# Design review: a minibinder against an Alicyclobacillaceae DNA polymerase

The target is a DNA polymerase from Alicyclobacillaceae; the sequence shown may be only one domain of it.

Target: MNQKILDKRYRIYDIAKKYEAKNIRIFGSQLRGSERQNSDIDLIVEFGEPNLLDRIRMKHDLEEELGMSVDLLTDDSLHPLLRDEILSEAKPL

Starting binder: SMTLQEALKAIEALLERLIAEGNDNYKEVDRRYNELYRKFKDGEIDPEEMADKILRIMEEAQQ

Predicted structure:
Amino acid sequence: MNQKILDKRYRIYDIAKKYEAKNIRIFGSQLRGSERQNSDIDLIVEFGEPNLLDRIRMKHDLEEELGMSVDLLTDDSLHPLLRDEILSEAKPL
Amino acid sequence: SMTLQEALKAIEALLERLIAEGNDNYKEVDRRYNELYRKFKDGEIDPEEMADKILRIMEEAQQ
């Protein structure tokens, strides 16, 4: 996992708490430590209520905090054919 | 046909654009999406139907 992201995990938890997002997980290049400059951070979260607007706001707050682009996903938005692979790779932050 | 993930990314981009433009129609887009998402989460519609309905919301918001 990218050390910069690990070092900021409690800030990420604080942002997630603001939007009532739970079960924050990371996957992809930032998990594997194979990131390039300007690589996206791939996160999966759970929201209790429908909240498209809050999802956008959370993404923007995370990008501001991390100085990196964030791809914020939810479990139920994953493509059915890729869902199991992504969820098996993903690790808790 | 567009996948659900593609449709979700598309409606997010539309919402971000409407907000940036100061177009208050983003409120109606958000409201309609949240109603649709509740039905999807409850199992009343499947992912293909959800994607189709998302595209309909987007089309109507740009008229």

Every structure and every binding outcome below was computed, and none was measured.

## E12D and Y37W

Relative to the template, here the starting binder, E12D and Y37W together seemed in the predictions to disfavor complex formation with the target, by a plain margin. E12 sits on the binder's first helix and Y37 on its second. The first swap shortens an acidic side chain, and the second trades one large aromatic for a larger one. Neither the template nor the variant was placed reliably on the target, so no contacts can explain the result. The template stayed as it was.

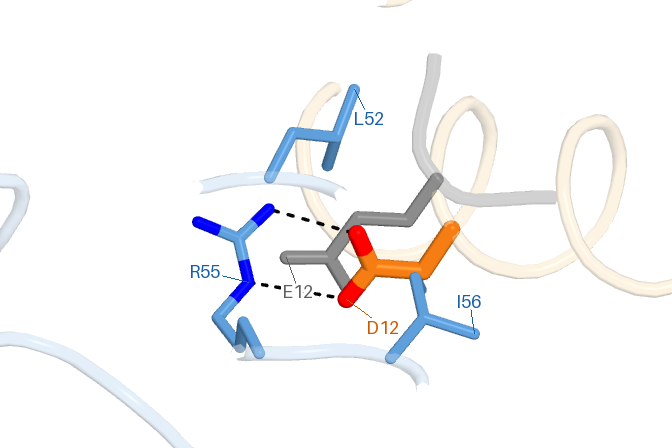
E12D on the binder near target residues L52, R55 and I56, with the old side chain in gray, the new one in orange and the target in blue. Each close-up shows one of several predicted models, with close polar atoms joined by dashes; the discussion ignores those that don't recur across predictions.

## L8I, Y37F and K41R

After L8I, Y37F and K41R, the binder was predicted to hold on to the target far more tightly than the template did. The starting binder had no dependable placement, but this variant did. On helix 1, I8 lightly touched the target's R55 and S77. On helix 2, F37 lay against P50, D76 and S77, and R41 rested on P50. Losing the tyrosine hydroxyl may have suited the contact with P50, though the three swaps came together and none can be credited alone. All three were carried into the template.

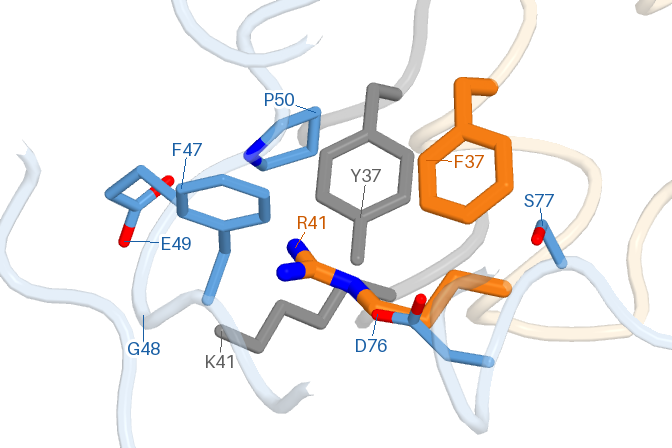
Y37F and K41R on the binder, beside target residues E49, P50, D76 and S77.

## I8L and R41N

With I8L and R41N, the binder was predicted to bind the target far less strongly. I8L restored the starting residue on helix 1, where I8 had made only slight contact with the target's R55 and S77. R41N replaced a long, positively charged side chain on helix 2 with a short, neutral one, at a position that had rested on P50. The variant had no reliable placement, so its own contacts are unknown. The loss of reach and charge at 41 may have mattered, but I8L was not separated from it. The template kept I8 and R41.

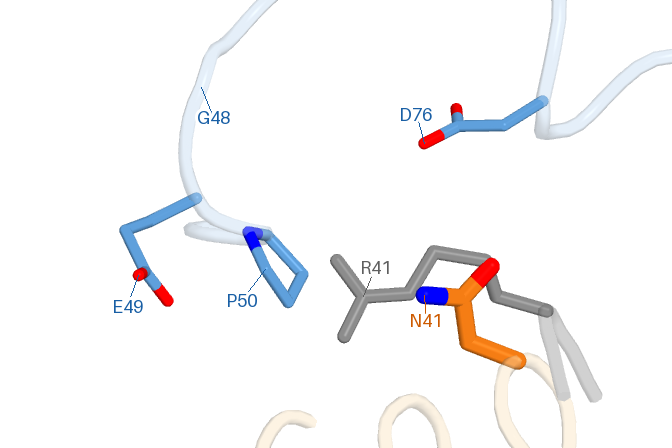
R41N on the binder, beside target residues G48, E49, P50 and D76.

## S1E, L4K and L15I

Relative to the template, S1E, L4K and L15I together seemed in the predictions to disfavor complex formation strongly. S1, in the loop before helix 1, had no steady contact with the target. On helix 1, L4 had lain against the target's H79, and L15 had covered L52, L53 and I56. The variant could not be placed with any assurance. One possible reason is that L4K put a charge where an apolar side chain had been; L15I kept the chemistry and changed only the shape. The trial does not separate them, and the template was unchanged.

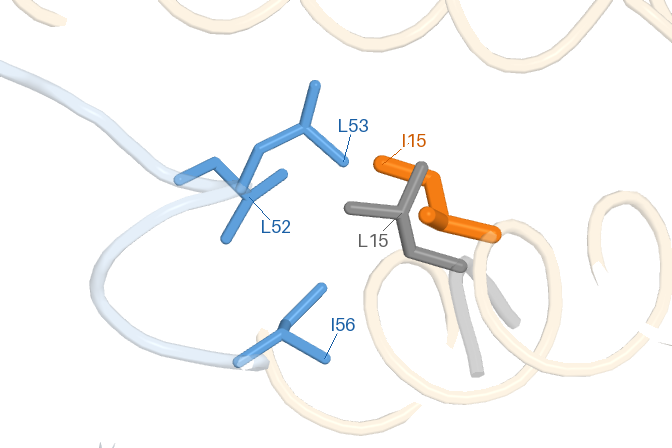
L15I on the binder, facing target residues L52, L53 and I56.

## I11L, Y33M and N34S

After I11L, Y33M and N34S, the binder was predicted to hold on to the target far more loosely than the template did. I11, on helix 1, had sat against the target's L52. On helix 2, Y33 had also met L52 and hydrogen-bonded to R55, while N34 had lain against P50 and N51 and hydrogen-bonded to the backbone of L52. Methionine has no hydroxyl to offer R55, and serine is shorter than asparagine, so lost polar contacts are a plausible cause. The variant's placement was too uncertain to confirm this, and the template was kept.

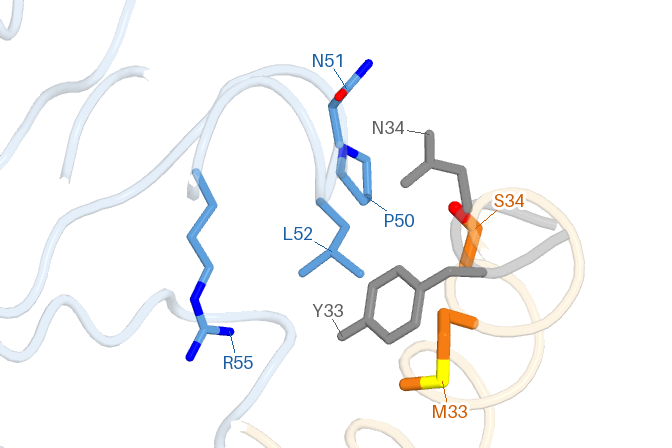
Y33M and N34S on the binder, beside target residues P50, N51, L52 and R55.

## F37L and P47S

With F37L and P47S, the binder was predicted to bind the target far more strongly. On helix 2, L37 kept the same three target neighbors as F37: P50, D76 and S77. At the start of the binder's third helix region, P47 had leaned on H79 and P80, whereas S47 only grazed H79. Elsewhere, F40 gained contact with L78, while L4 lost H79 and E16 lost its salt bridge with K59. These contacts do not account for so large a gain, and the two swaps were not separated. Both entered the template.

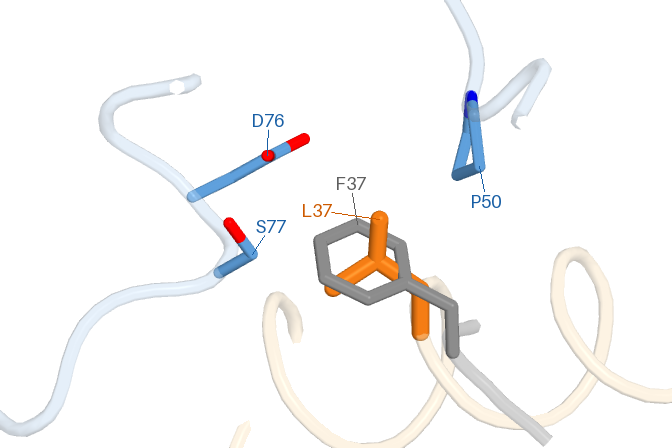
F37L on the binder, beside target residues P50, D76 and S77.

## S1Q and N34F

Relative to the template, S1Q and N34F together seemed in the predictions to disfavor complex formation strongly. S1 again had no steady contact to lose. N34, on helix 2, had rested against the target's P50 and N51 and hydrogen-bonded to the backbone of N51 and L52. Phenylalanine's side chain is bulkier and cannot make those hydrogen bonds, which probably counted against it. The variant was not placed dependably, so what F34 would touch is unknown. N34 stayed in the template.

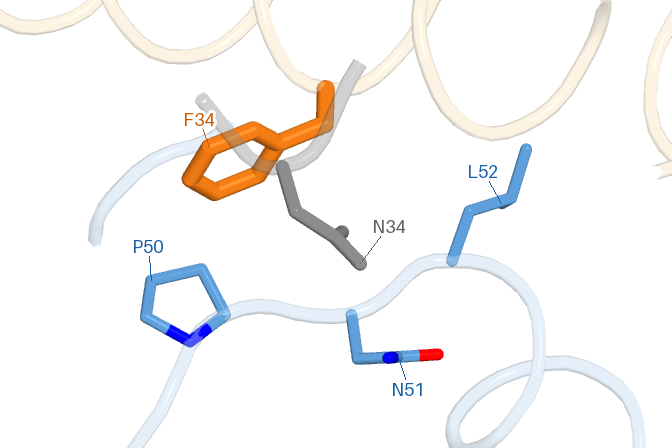
N34F on the binder, beside target residues P50, N51 and L52.

## L15V and I57V

After L15V and I57V, the binder was predicted to hold on to the target more tightly than the template did, by a plain margin. L15 on helix 1 had covered the target's L52, L53 and I56; the smaller V15 kept only I56. I57, on helix 3, had no steady contact with the target, and neither did V57. The visible contacts shrank, so they do not explain the gain. Both swaps were carried forward without separate credit.

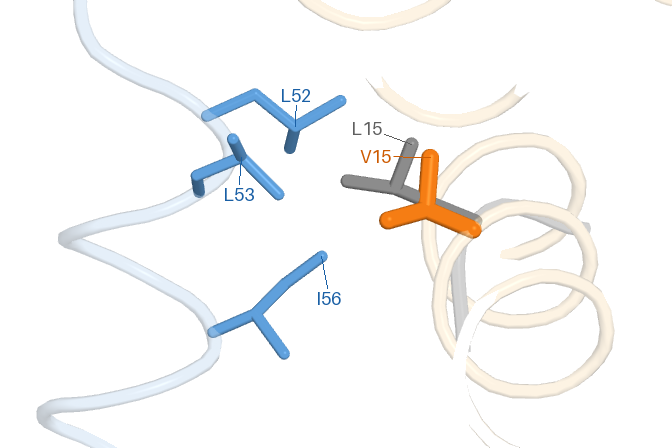
L15V on the binder, facing target residues L52, L53 and I56.

## L37M and F40E

With L37M and F40E, the binder was predicted to bind the target far less strongly. Both positions are on helix 2. M37 kept P50 and S77 but lost D76. F40 had lain across D76, S77 and L78, while E40 made only a faint contact with D76. Placing an acid near the acidic D76, in place of an aromatic ring, is a likely problem. Contacts also disappeared elsewhere: Q5's hydrogen bond to the backbone of H79, E12's packing against R55 and N34's hydrogen bond to the backbone of N51. The template kept L37 and F40.

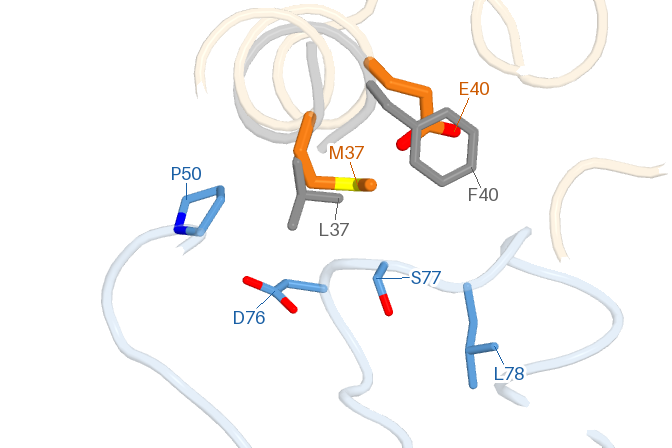
L37M and F40E on the binder, beside target residues P50, D76, S77 and L78.

## I8W, E12W and N34F

Relative to the template, I8W, E12W and N34F together seemed in the predictions to disfavor complex formation strongly. On helix 1, I8 had rested on the target's S77, and E12 had met R55 and I56 while forming a salt bridge with R55. On helix 2, N34 had its contacts with P50 and N51 and its hydrogen bonds to the backbone of N51 and L52. Tryptophan cannot replace the negative charge at 12, which may be part of the cause. The variant had no trustworthy placement, and the three effects cannot be divided. The template did not change.

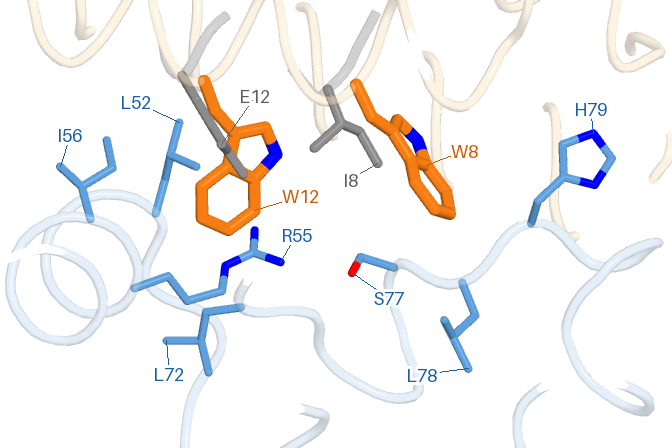
I8W and E12W on the binder, beside target residues L52, R55, I56, S77 and L78.

## Q5R, E12Q and V15N

After Q5R, E12Q and V15N, the binder was predicted to hold on to the target more loosely than the template did, by a plain margin. All three positions are on helix 1. Q5 had touched the target's L78 and L82 and hydrogen-bonded to the backbone of H79; R5 instead formed a salt bridge with D71 and met L73. Q12 kept I56 and a hydrogen bond to R55 but lost the salt bridge. N15 moved from I56 to L52. L4 gained L78, and R41 gained a salt bridge with D76. The new charge pairs evidently did not offset the losses, perhaps including the one at E12. The template stood.

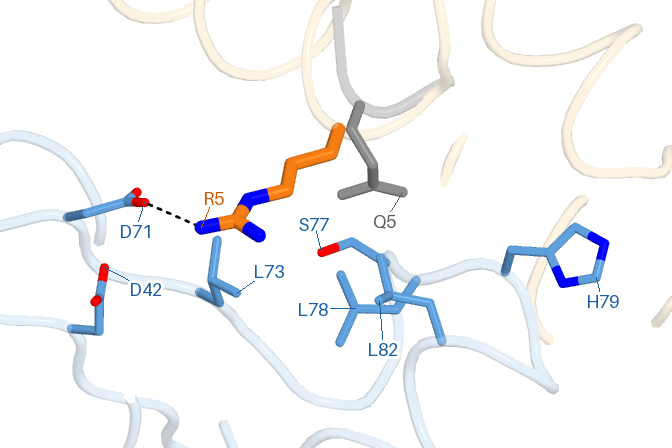
Q5R on the binder, beside target residues D71, L73, L78, H79 and L82.

## R38K and R41D

With R38K and R41D, the binder was predicted to bind the target far less strongly. On helix 2, R38 had formed a salt bridge with the target's E49 and rested on P50. R41 had also paired with E49, hydrogen-bonded to the backbone of G48 and lain against P50 and D76. R38K kept the positive charge, but R41D reversed it beside two acidic target residues, so repulsion is a reasonable suspicion. The variant's placement was unreliable, and R38K was not tested apart. Both arginines stayed in the template.

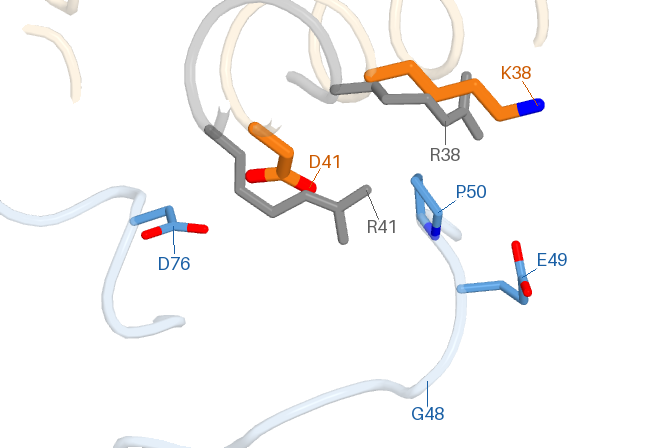
R38K and R41D on the binder, beside target residues G48, E49, P50 and D76.

## I8L and Y26S

Relative to the template, I8L and Y26S together seemed in the predictions to disfavor complex formation strongly. L8, on helix 1, still rested on the target's S77, as I8 had. On helix 2, Y26 had covered L53, but S26 scarcely reached it. R41 also lost its hydrogen bond to the backbone of G48. The smaller, polar serine gave up apolar cover over L53, which may explain part of the drop. I8 and Y26 were retained.

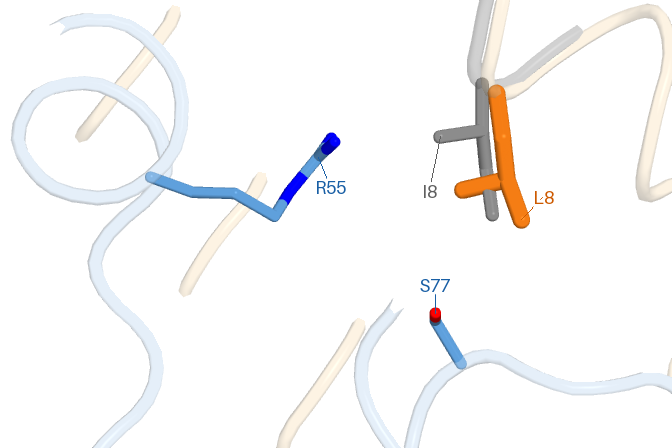
I8L on the binder, beside target residues R55 and S77.

## Y33R, F40I and R41M

After Y33R, F40I and R41M, the binder was predicted to hold on to the target far more loosely than the template did. All three positions are on helix 2. Y33 had sat against the target's L52, F40 against D76, S77 and L78, and R41 had bonded with E49 and the backbone of G48 while resting on P50 and D76. Methionine cannot form the salt bridge with E49, a probable cost. The variant was not placed reliably, so the shares of Y33R and F40I remain open. The template was unchanged.

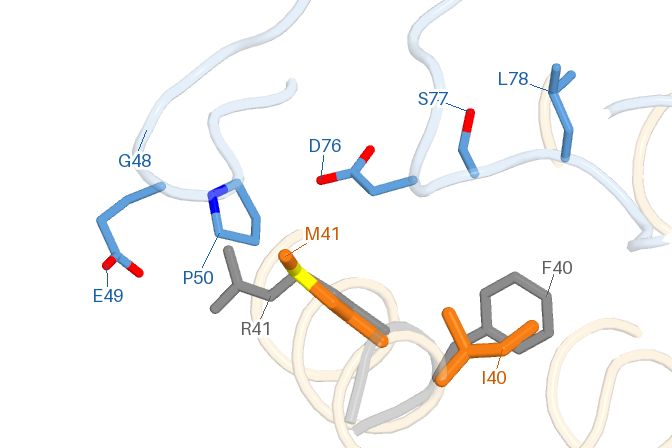
F40I and R41M, with the variant laid onto the earlier design's pose, beside target residues G48, E49, P50, D76, S77 and L78.

## K9Y and Y33R

With K9Y and Y33R, the binder was predicted to bind the target far less strongly. K9, on helix 1, had made only slight contact with the target's D71. Y33, on helix 2, had lain against L52. Arginine puts a charge where an aromatic ring had met a leucine, which may have been unfavorable. K9Y removed a positive charge near an acid, and its share cannot be told apart. With no dependable placement, the variant's own contacts are unknown. The template kept K9 and Y33.

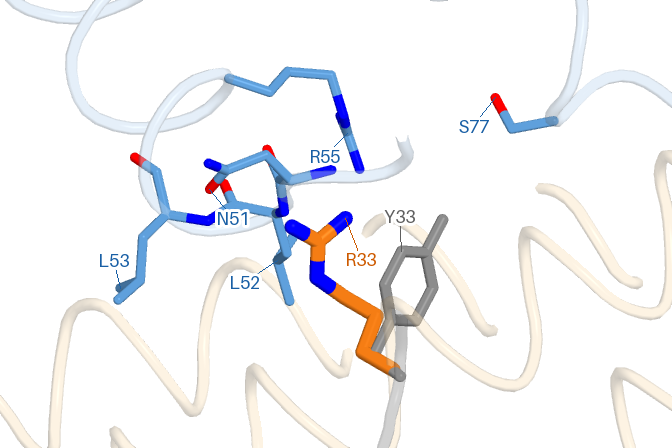
Y33R, with the variant laid onto the earlier design's pose, beside target residues N51, L52, L53, R55 and S77.

## L4F and E12R

Relative to the template, L4F and E12R together seemed in the predictions to disfavor complex formation, by a plain margin. Both are on helix 1. F4 made fuller contact than L4 with the target's S77, L78 and H79. E12 had formed a salt bridge with R55 and touched I56; R12 met L52 and R55 and hydrogen-bonded to S77, but set like charges close together. That repulsion is a likely cost. V15 gained L52, while I8 lost S77 and F40 lost D76 and S77. The template kept L4 and E12.

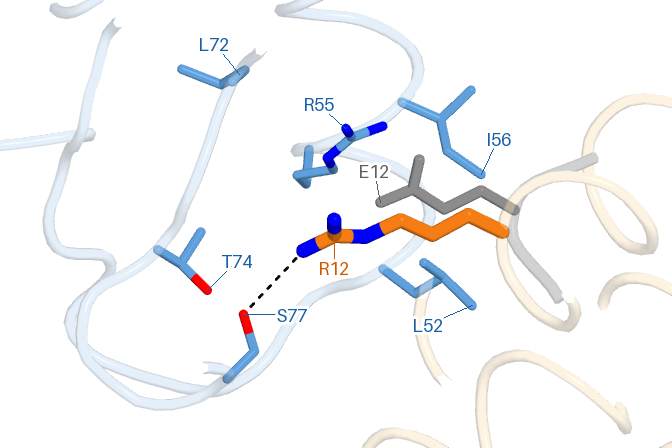
E12R on the binder, beside target residues L52, R55, I56 and S77.

## D30F and L37V

After D30F and L37V, the binder was predicted to hold on to the target far more loosely than the template did. Both are on helix 2. D30 had hydrogen-bonded to the backbone of the target's L52 and L53 and rested on L53. L37 had filled the space by P50, D76 and S77. Phenylalanine cannot supply D30's hydrogen bonds, and valine is smaller than leucine; either could have hurt. The variant had no reliable placement, and the template stood.

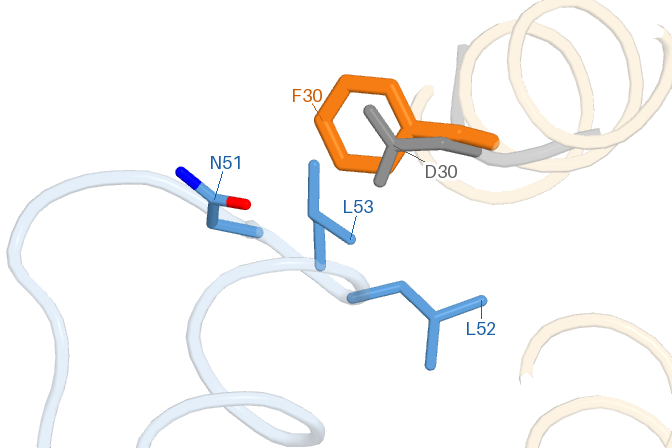
D30F on the binder, beside target residues N51, L52 and L53.

## The best design

The overall best was the template formed by L15V and I57V on top of the earlier accepted swaps. Against the starting binder, it carries L8I, L15V, Y37L, K41R, P47S and I57V, and it was predicted to bind far more strongly.

Final binder: SMTLQEAIKAIEALVERLIAEGNDNYKEVDRRYNELLRKFRDGEIDSEEMADKILRVMEEAQQ

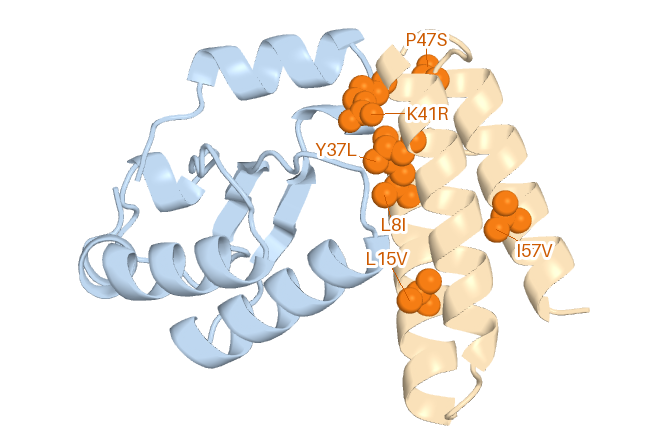
The whole final complex, with the target in pale blue, the binder in pale orange and the side chains that differ from the start as orange spheres.

## What this target wants from a binder

The predictions favor a two-helix grip. Helix 2 carries much of it. Near the target's G48, E49 and P50, they favor arginine at 38 and 41. At 41, the variants with asparagine, aspartate and methionine all fared far worse, though always alongside other swaps. Beside P50, D76 and S77, leucine at 37 did best; methionine and valine came with large predicted losses, again in company. An aromatic at 40 suited D76, S77 and L78 better than the variants carrying glutamate or isoleucine.

Along N51, L52 and L53, the predictions favor side chains that can hydrogen-bond to the target's backbone: N34 and D30. Serine and phenylalanine at 34 and phenylalanine at 30 all appeared in losing variants. Y33 and Y26 provide aromatic cover over L52 and L53, and their replacements fared no better.

On helix 1, an acid at 12 matches the positive charge of R55; variants with glutamine, arginine or tryptophan there were all predicted to be weaker. Q5 is best left to reach L78, L82 and the backbone of H79. A small apolar residue at 15 faces I56. Valine appeared in a gain, but isoleucine and asparagine appeared in losses, so the tolerance there is narrow or hidden by partner swaps. Isoleucine at 8 is favored over leucine or tryptophan, with the same caution.

The predictions warn most clearly against acids near E49 and D76, positive charge at 12 beside R55, and the loss of polar side chains that reach the backbone around L52. No swap was tested alone, so single changes at 8, 15, 37 and 41 would teach the most next.